Nanobody design against a TfoX N-terminal domain-containing protein

The target is a TfoX N-terminal domain-containing protein from Alphaproteobacteria.

Target sequence: MSDLMETVLIERTRELIPDDNVEQKKMFGSTCFMVNGNMLICASKRGLMARVGKDQEAEALSKPHATPCRPAGRPMPGFIRVEPEGIESDKDLKSWVDLARNYVCALPPKQAKPRKSKSGKARP

Starting nanobody, numbered sequentially along the chain: QVQLQESGGGLVQAGGSLRLSCAVSGITVSTYYIYWYRQAPGKQRELVAIILPSGKTLYADSAKGRFTISRDNTKNTVYLQMDNLKPEDTAVYYCNASAGDDKYWGQGTQVTVSS

Structure prediction before any mutation:
Amino acid sequence: MSDLMETVLIERTRELIPDDNVEQKKMFGSTCFMVNGNMLICASKRGLMARVGKDQEAEALSKPHATPCRPAGRPMPGFIRVEPEGIESDKDLKSWVDLARNYVCALPPKQAKPRKSKSGKARP
Amino acid sequence: QVQLQESGGGLVQAGGSLRLSCAVSGITVSTYYIYWYRQAPGKQRELVAIILPSGKTLYADSAKGRFTISRDNTKNTVYLQMDNLKPEDTAVYYCNASAGDDKYWGQGTQVTVSS
């Protein structure tokens, strides 16, 4: 897909995420949407990567244009690659956003509050 | 019935301007993603500009600084102002309206830019 089509996908995805605490990060040629420090969805010229969790993986894989995420040939359970054809409509894109949110929004926040002083270093 | 009608195409010399219109009936344009695509003979259709329901606009690099997409909600019409036209802008220009499962296409308007 073109650079413009990628930018459109990023904006469409942002508009469909209702959370106010979403952060965008550029990672590995992708724009990744983070909720409480947990990756929700990444968008790129190759389409979408959605974190749906292991329990939803079978449902996710039944959807058109969905494949297991296999970076460098390694399985990445709970992550689904969606080709651009599978997110062409807003209904389809929203269904992926909702599926990912169902799992990710239930995760504990990843970022602990940092302590910058010696005595302020957090204990687990 | 939903209809998208493009107009405003034609023959223009390089450096000139055209304004394309996409008049829409049967849906409310402000609730749809409105795309302008173009297709030159023998080439793949390419996205040129988009206006989102929020009103945000995005452009292909080939169009930035020369083309402006806008929307008039009272006329239910979307425009593509094309300035400083070049021969490589010669194509059939299509508008598309998309939301949810709905995708609607116009029939296109020819733009021909002579050197």

All structures and binding outcomes here are computed predictions, not measurements.

The first trial puts asparagine in place of Pro53 and glycine in place of Leu58, both in the nanobody's CDR2. The modelled interaction gets much weaker, and no reliable pose emerges. Pro53 has no steady contact to lose, whereas Leu58 lies against the target's helical Thr7, Val8 and Glu11. Removing that side chain is the likelier cause, though the mutations are not separated. The starting nanobody remains the working design.

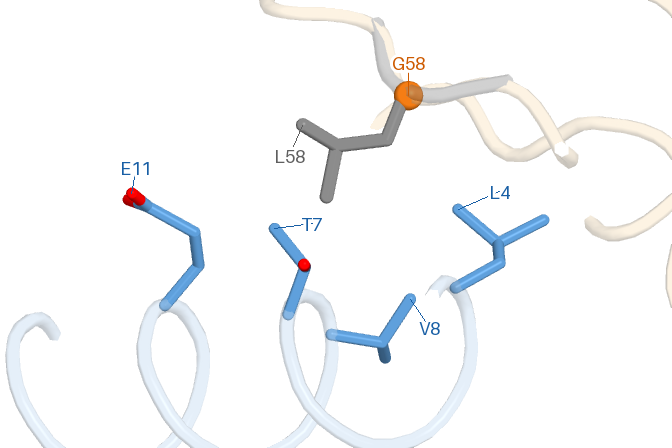
Glycine in place of Leu58, laid onto the earlier pose near target Leu4, Thr7, Val8 and Glu11, with the old side chain gray, the new residue orange and the target blue. Dashes in these pictures mark polar contacts in a single prediction; the text counts only contacts that most of the models share.

Next comes lysine in place of Tyr33, in CDR1, and the modelled interaction weakens. The tyrosine rests against the target's Arg12 and Asp90 and hydrogen-bonds to its Glu15. The variant has no dependable pose, so what the lysine does instead cannot be read. It is not kept.

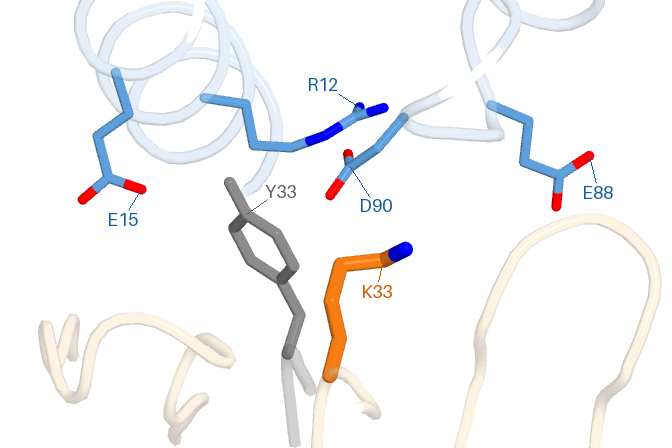
Lysine in place of Tyr33, with target Arg12, Glu15, Glu88 and Asp90.

The third trial combines lysine in place of Tyr33 with alanine in place of Asp101, in CDR3. This time the modelled interaction gets stronger. Lys33 lies along the target's Arg12 and forms a salt bridge with its Asp90. Ala101 gives up the aspartate's salt bridge to target Lys91 but still touches that residue, and the neighboring Gly100 gains a backbone-to-backbone hydrogen bond with it. Since lysine alone does not help, the alanine may let CDR3 settle into a position that suits it, although alanine is not tested alone. Both enter the working design.

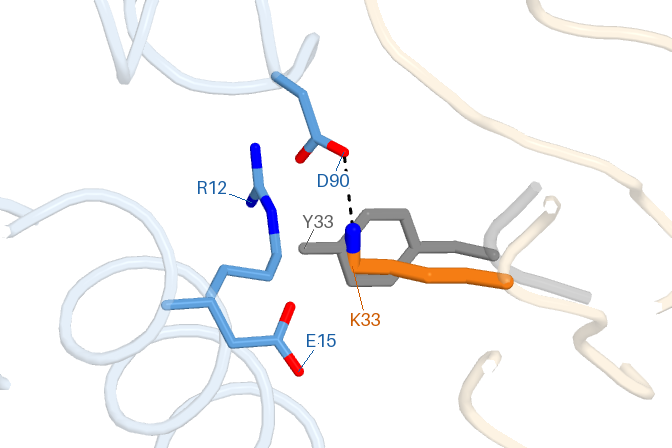
Lysine in place of Tyr33, with target Arg12, Glu15 and Asp90.

With phenylalanine in place of Leu52, in CDR2, the modelled interaction becomes much stronger. The leucine only grazes the target's Glu11 and Glu15, while the ring sits against both. Glutamate has a nonpolar stem beneath its charged tip, and a broad, flat ring probably covers these stems better. Phe52 is carried forward.

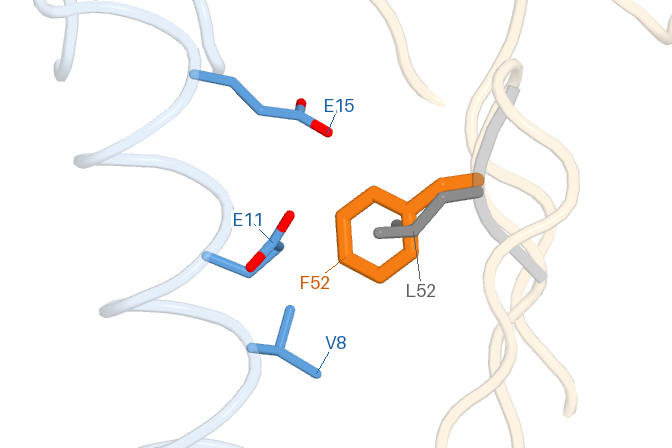
Phenylalanine in place of Leu52, with target Val8, Glu11 and Glu15.

Tryptophan in place of Leu58, together with tyrosine in place of Ala99 in CDR3, makes the modelled interaction much weaker. Leu58 fits against the target's Thr7 and Val8, and Ala99 just reaches its Asp90. Either large ring could crowd the interface, but with no credible pose the cause stays open. Both are dropped.

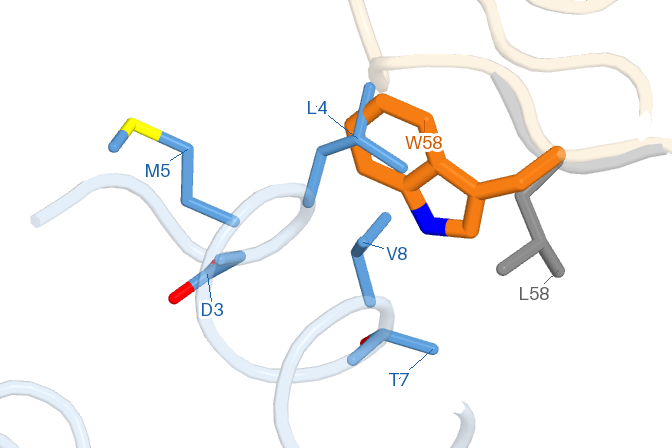
Tryptophan in place of Leu58, laid onto the earlier pose near target Asp3, Leu4, Met5, Thr7 and Val8.

Glutamate in place of Lys33 sharply weakens the modelled interaction and leaves the pose uncertain. The lysine sits close to the target's Arg12, a like charge, so an acid might seem a better partner. However, the reversal removes the salt bridge to target Asp90 and would put a negative charge near both Asp90 and Glu15. Those acids appear to matter more than the arginine, and Lys33 stays.

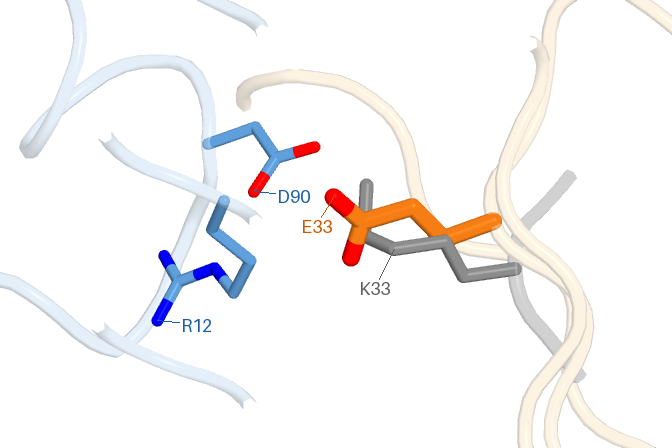
Glutamate in place of Lys33, with target Arg12 and Asp90.

When threonine goes in place of Lys56, in CDR2, the modelled interaction gets weaker. The lysine lies against the target's Glu11 and forms a salt bridge with it, while the short threonine hardly reaches it. Relief from the nearby positive charge of target Arg14 apparently does not repay that loss, so the lysine is retained.

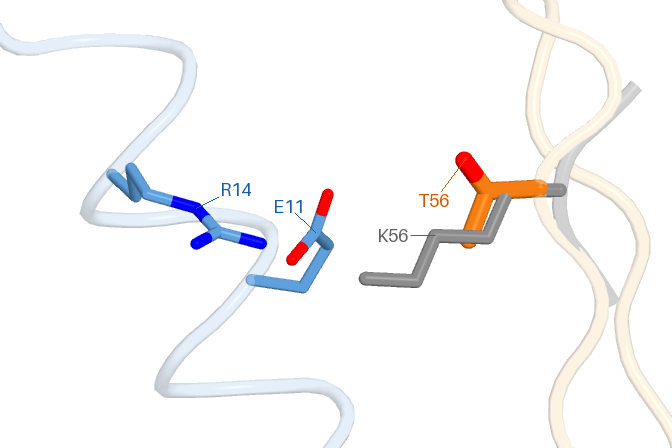
Threonine in place of Lys56, with target Glu11 and Arg14.

The eighth trial pairs tyrosine in place of Phe52 with lysine in place of Leu58. The modelled interaction is far weaker, with no trustworthy pose. One mutation adds a hydroxyl to the ring covering target Glu11 and Glu15, and the other brings a charge to the contact with Thr7 and Val8. Either could be costly to bury, and neither is adopted.

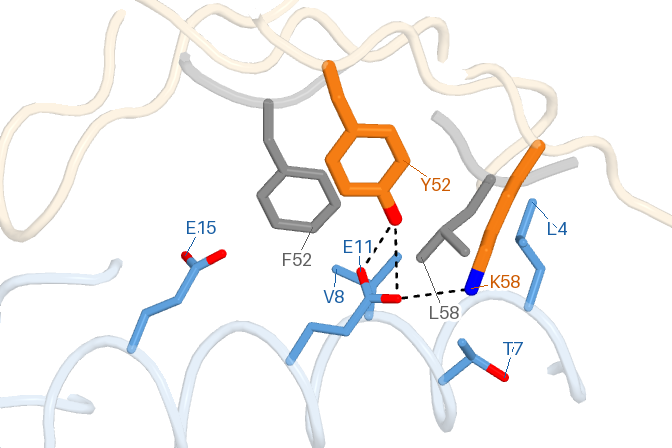
Lysine in place of Leu58 and tyrosine in place of Phe52, with target Leu4, Thr7, Val8, Glu11 and Glu15.

Tryptophan in place of Phe52, with asparagine in place of Ala101, weakens the modelled interaction. Trp52 keeps the contacts with target Glu11 and Glu15, adds one with Val8 and hydrogen-bonds to Glu15, while Asn101 still touches Lys91. Elsewhere, though, the nanobody's Lys33, Lys56 and Leu58 lose their packing against Arg12, Glu11 and Thr7, respectively. The larger ring may push its neighbors off the target, but the asparagine could also contribute. The working design is unchanged.

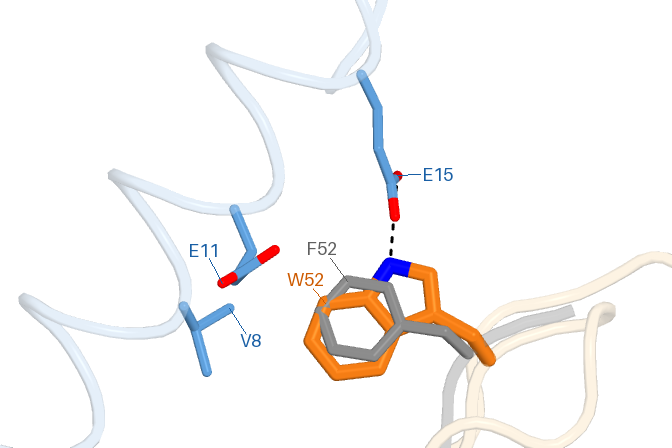
Tryptophan in place of Phe52, with target Val8, Glu11 and Glu15.

Serine in place of Lys103, in CDR3, strengthens the modelled interaction. The lysine forms a salt bridge with the target's Glu88, and the serine makes no lasting contact, so the contacts do not explain the gain. That bridge is evidently dispensable, and Ser103 joins the working design.

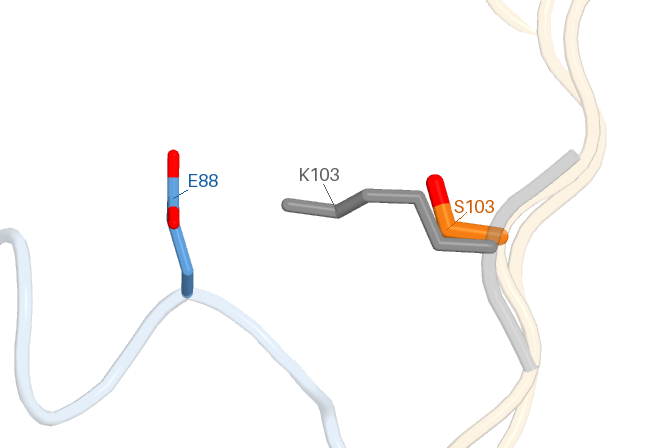
Serine in place of Lys103, with target Glu88.

The next trial places asparagine at Pro53 and aspartate in place of Gly100, and the modelled interaction gets stronger. Asn53, like the proline, has no steady contact with the target. Asp100 preserves the glycine's backbone hydrogen bonds to target Asp90 and Lys91. The visible change is at the nanobody's Lys33, which gains a salt bridge to Glu15 and no longer has its charge close to Arg12. Neither mutation can take sole credit, and both are kept. The tolerance of Asn53 here also points toward Gly58 as the problem in the first trial.

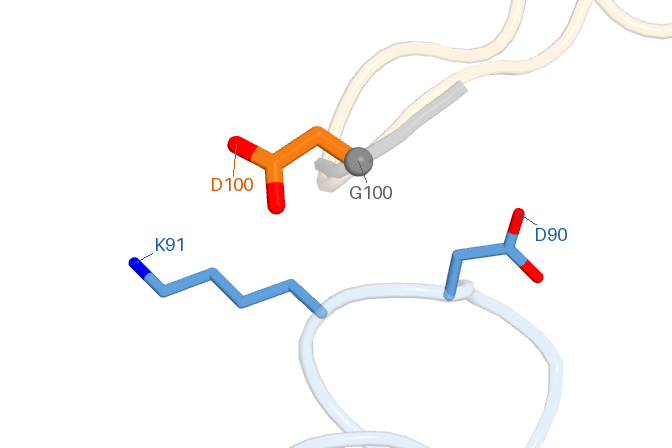
Aspartate in place of Gly100, with target Asp90 and Lys91.

With glutamate in place of Asp100, the modelled interaction gets much weaker. The longer side chain reaches the target's Leu16 and Lys94, forming a salt bridge with the latter, but the backbone hydrogen bond to Asp90 disappears. In CDR2, Phe52, Lys56 and Leu58 lose their packing against Glu15, Glu11 and Val8, respectively. The new contacts seem to draw the nanobody out of its better position, so Asp100 stays.

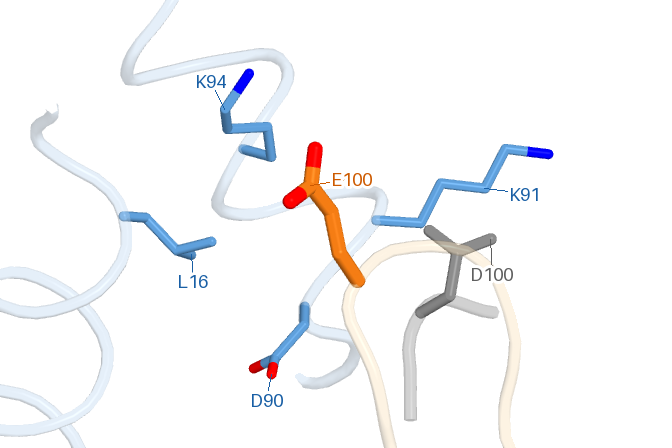
Glutamate in place of Asp100, with target Leu16, Asp90, Lys91 and Lys94.

Tyrosine in place of Phe52, now on its own, greatly weakens the modelled interaction and yields no reliable pose. Only a hydroxyl distinguishes it from the ring lying on target Glu11 and Glu15, which suggests there is no room or suitable partner for a polar group at the ring's tip. This mutation could also account for the eighth trial, leaving the effect of lysine at 58 unknown. Phenylalanine remains.

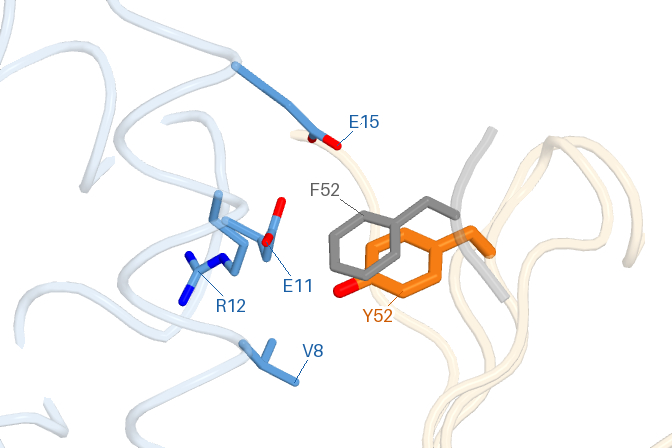
Tyrosine in place of Phe52, with target Val8, Glu11, Arg12 and Glu15.

Phenylalanine in place of Tyr35, in CDR1, and serine in place of Ile50, in CDR2, leave the modelled interaction about the same. Tyr35 only brushes the target's Val8 and Arg12, whereas Phe35 rests against Val8. Ser50 largely gives up the isoleucine's contact with that valine, and Phe52 gains one with Arg12. One hydrophobic contact may simply replace another. The pair is not carried forward.

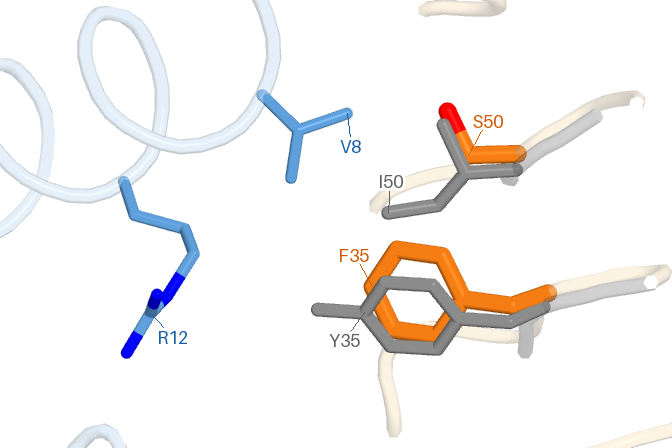
Phenylalanine in place of Tyr35 and serine in place of Ile50, with target Val8 and Arg12.

Phenylalanine in place of Leu58 makes little difference to the modelled interaction. The ring keeps the contact with target Thr7 and trades Val8 for Glu11, while Phe52 again picks up Arg12. The position can evidently take an aromatic side chain of this size, but the working design keeps leucine.

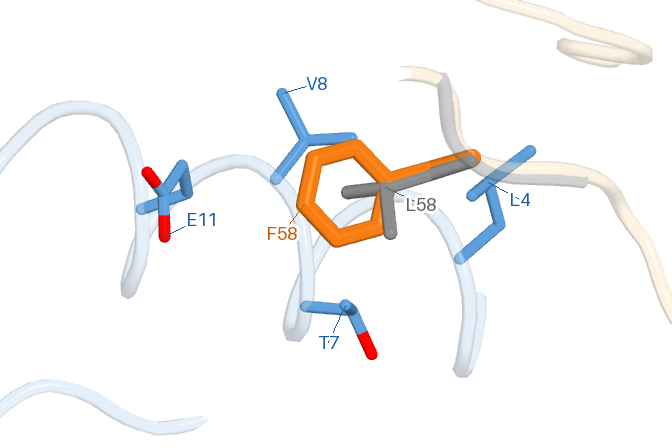
Phenylalanine in place of Leu58, with target Leu4, Thr7, Val8 and Glu11.

Isoleucine in place of Leu58, with valine in place of Ala101, makes the modelled interaction much weaker. Both keep their partners: target Thr7 and Val8 for Ile58, and Lys91 for Val101. Phe52 gains contact with Arg12 and Asp100 with Lys94, and the nanobody's Asp61 moves clear of the like-charged Asp3. However, framework Leu47 loses the target's Met5, and Asp100 loses its backbone bond to Asp90. Branching close to the backbone at either position may shift the fit, and both mutations are discarded.

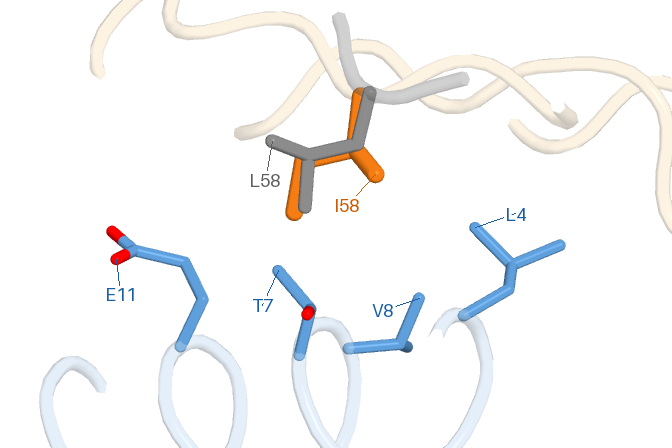
Isoleucine in place of Leu58, with target Leu4, Thr7, Val8 and Glu11.

Asparagine in place of Asp100 leaves the modelled interaction essentially unchanged. Both backbone hydrogen bonds to target Asp90 and Lys91 persist, suggesting that backbone placement matters more here than negative charge. Aspartate is retained.

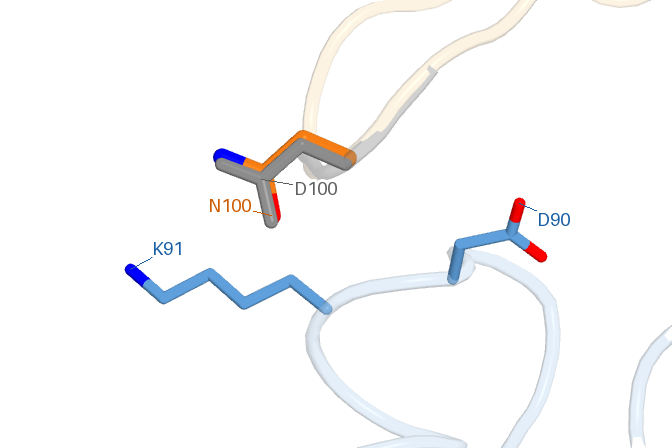
Asparagine in place of Asp100, with target Asp90 and Lys91.

The best design overall is the one reached in the eleventh trial, carrying Lys33, Phe52, Asn53, Asp100, Ala101 and Ser103. Its modelled interaction is much stronger than that of the start, and its interface is predicted with confidence.

Final sequence: QVQLQESGGGLVQAGGSLRLSCAVSGITVSTYKIYWYRQAPGKQRELVAIIFNSGKTLYADSAKGRFTISRDNTKNTVYLQMDNLKPEDTAVYYCNASADADSYWGQGTQVTVSS

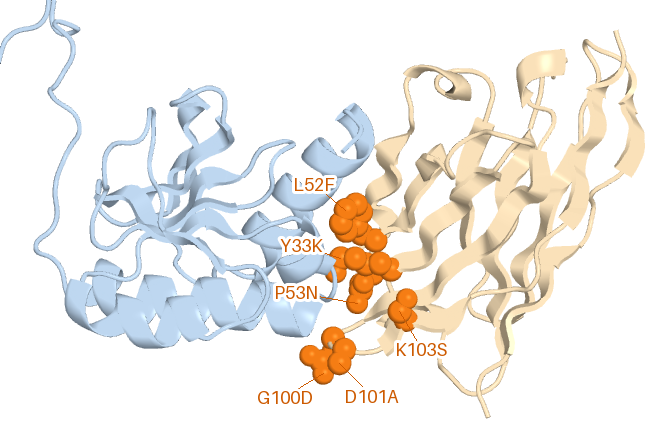
The final complex, with the target pale blue, the nanobody pale orange and the side chains that differ from the start as orange spheres.

The predictions favor a nanobody that covers the target's helical surface from Leu4 to Glu15 while holding the backbone at Asp90 and Lys91. The nonpolar end of that surface takes hydrophobic side chains: Leu47 against Leu4 and Met5, Ile50 against Val8, and leucine or phenylalanine at 58 against Thr7. The acidic part favors phenylalanine at 52 over Glu11 and Glu15, lysine at 56 paired with Glu11, and lysine at 33 bridging Glu15 and Asp90, a gain seen only alongside Ala101. In CDR3, aspartate or asparagine at 100 preserves both backbone hydrogen bonds, with the small Ala101 beside it and serine preferred to lysine at 103.

The predictions disfavor tyrosine at 52, glutamate at 33 or 100, and threonine at 56. Glycine, tryptophan or isoleucine at 58, tryptophan at 52, tyrosine at 99, and asparagine or valine at 101 call for caution, though each fares poorly only as part of a pair. A new salt bridge or hydrogen bond does not appear to pay when it comes at the expense of the packing along the target's helix or the backbone bond to Asp90.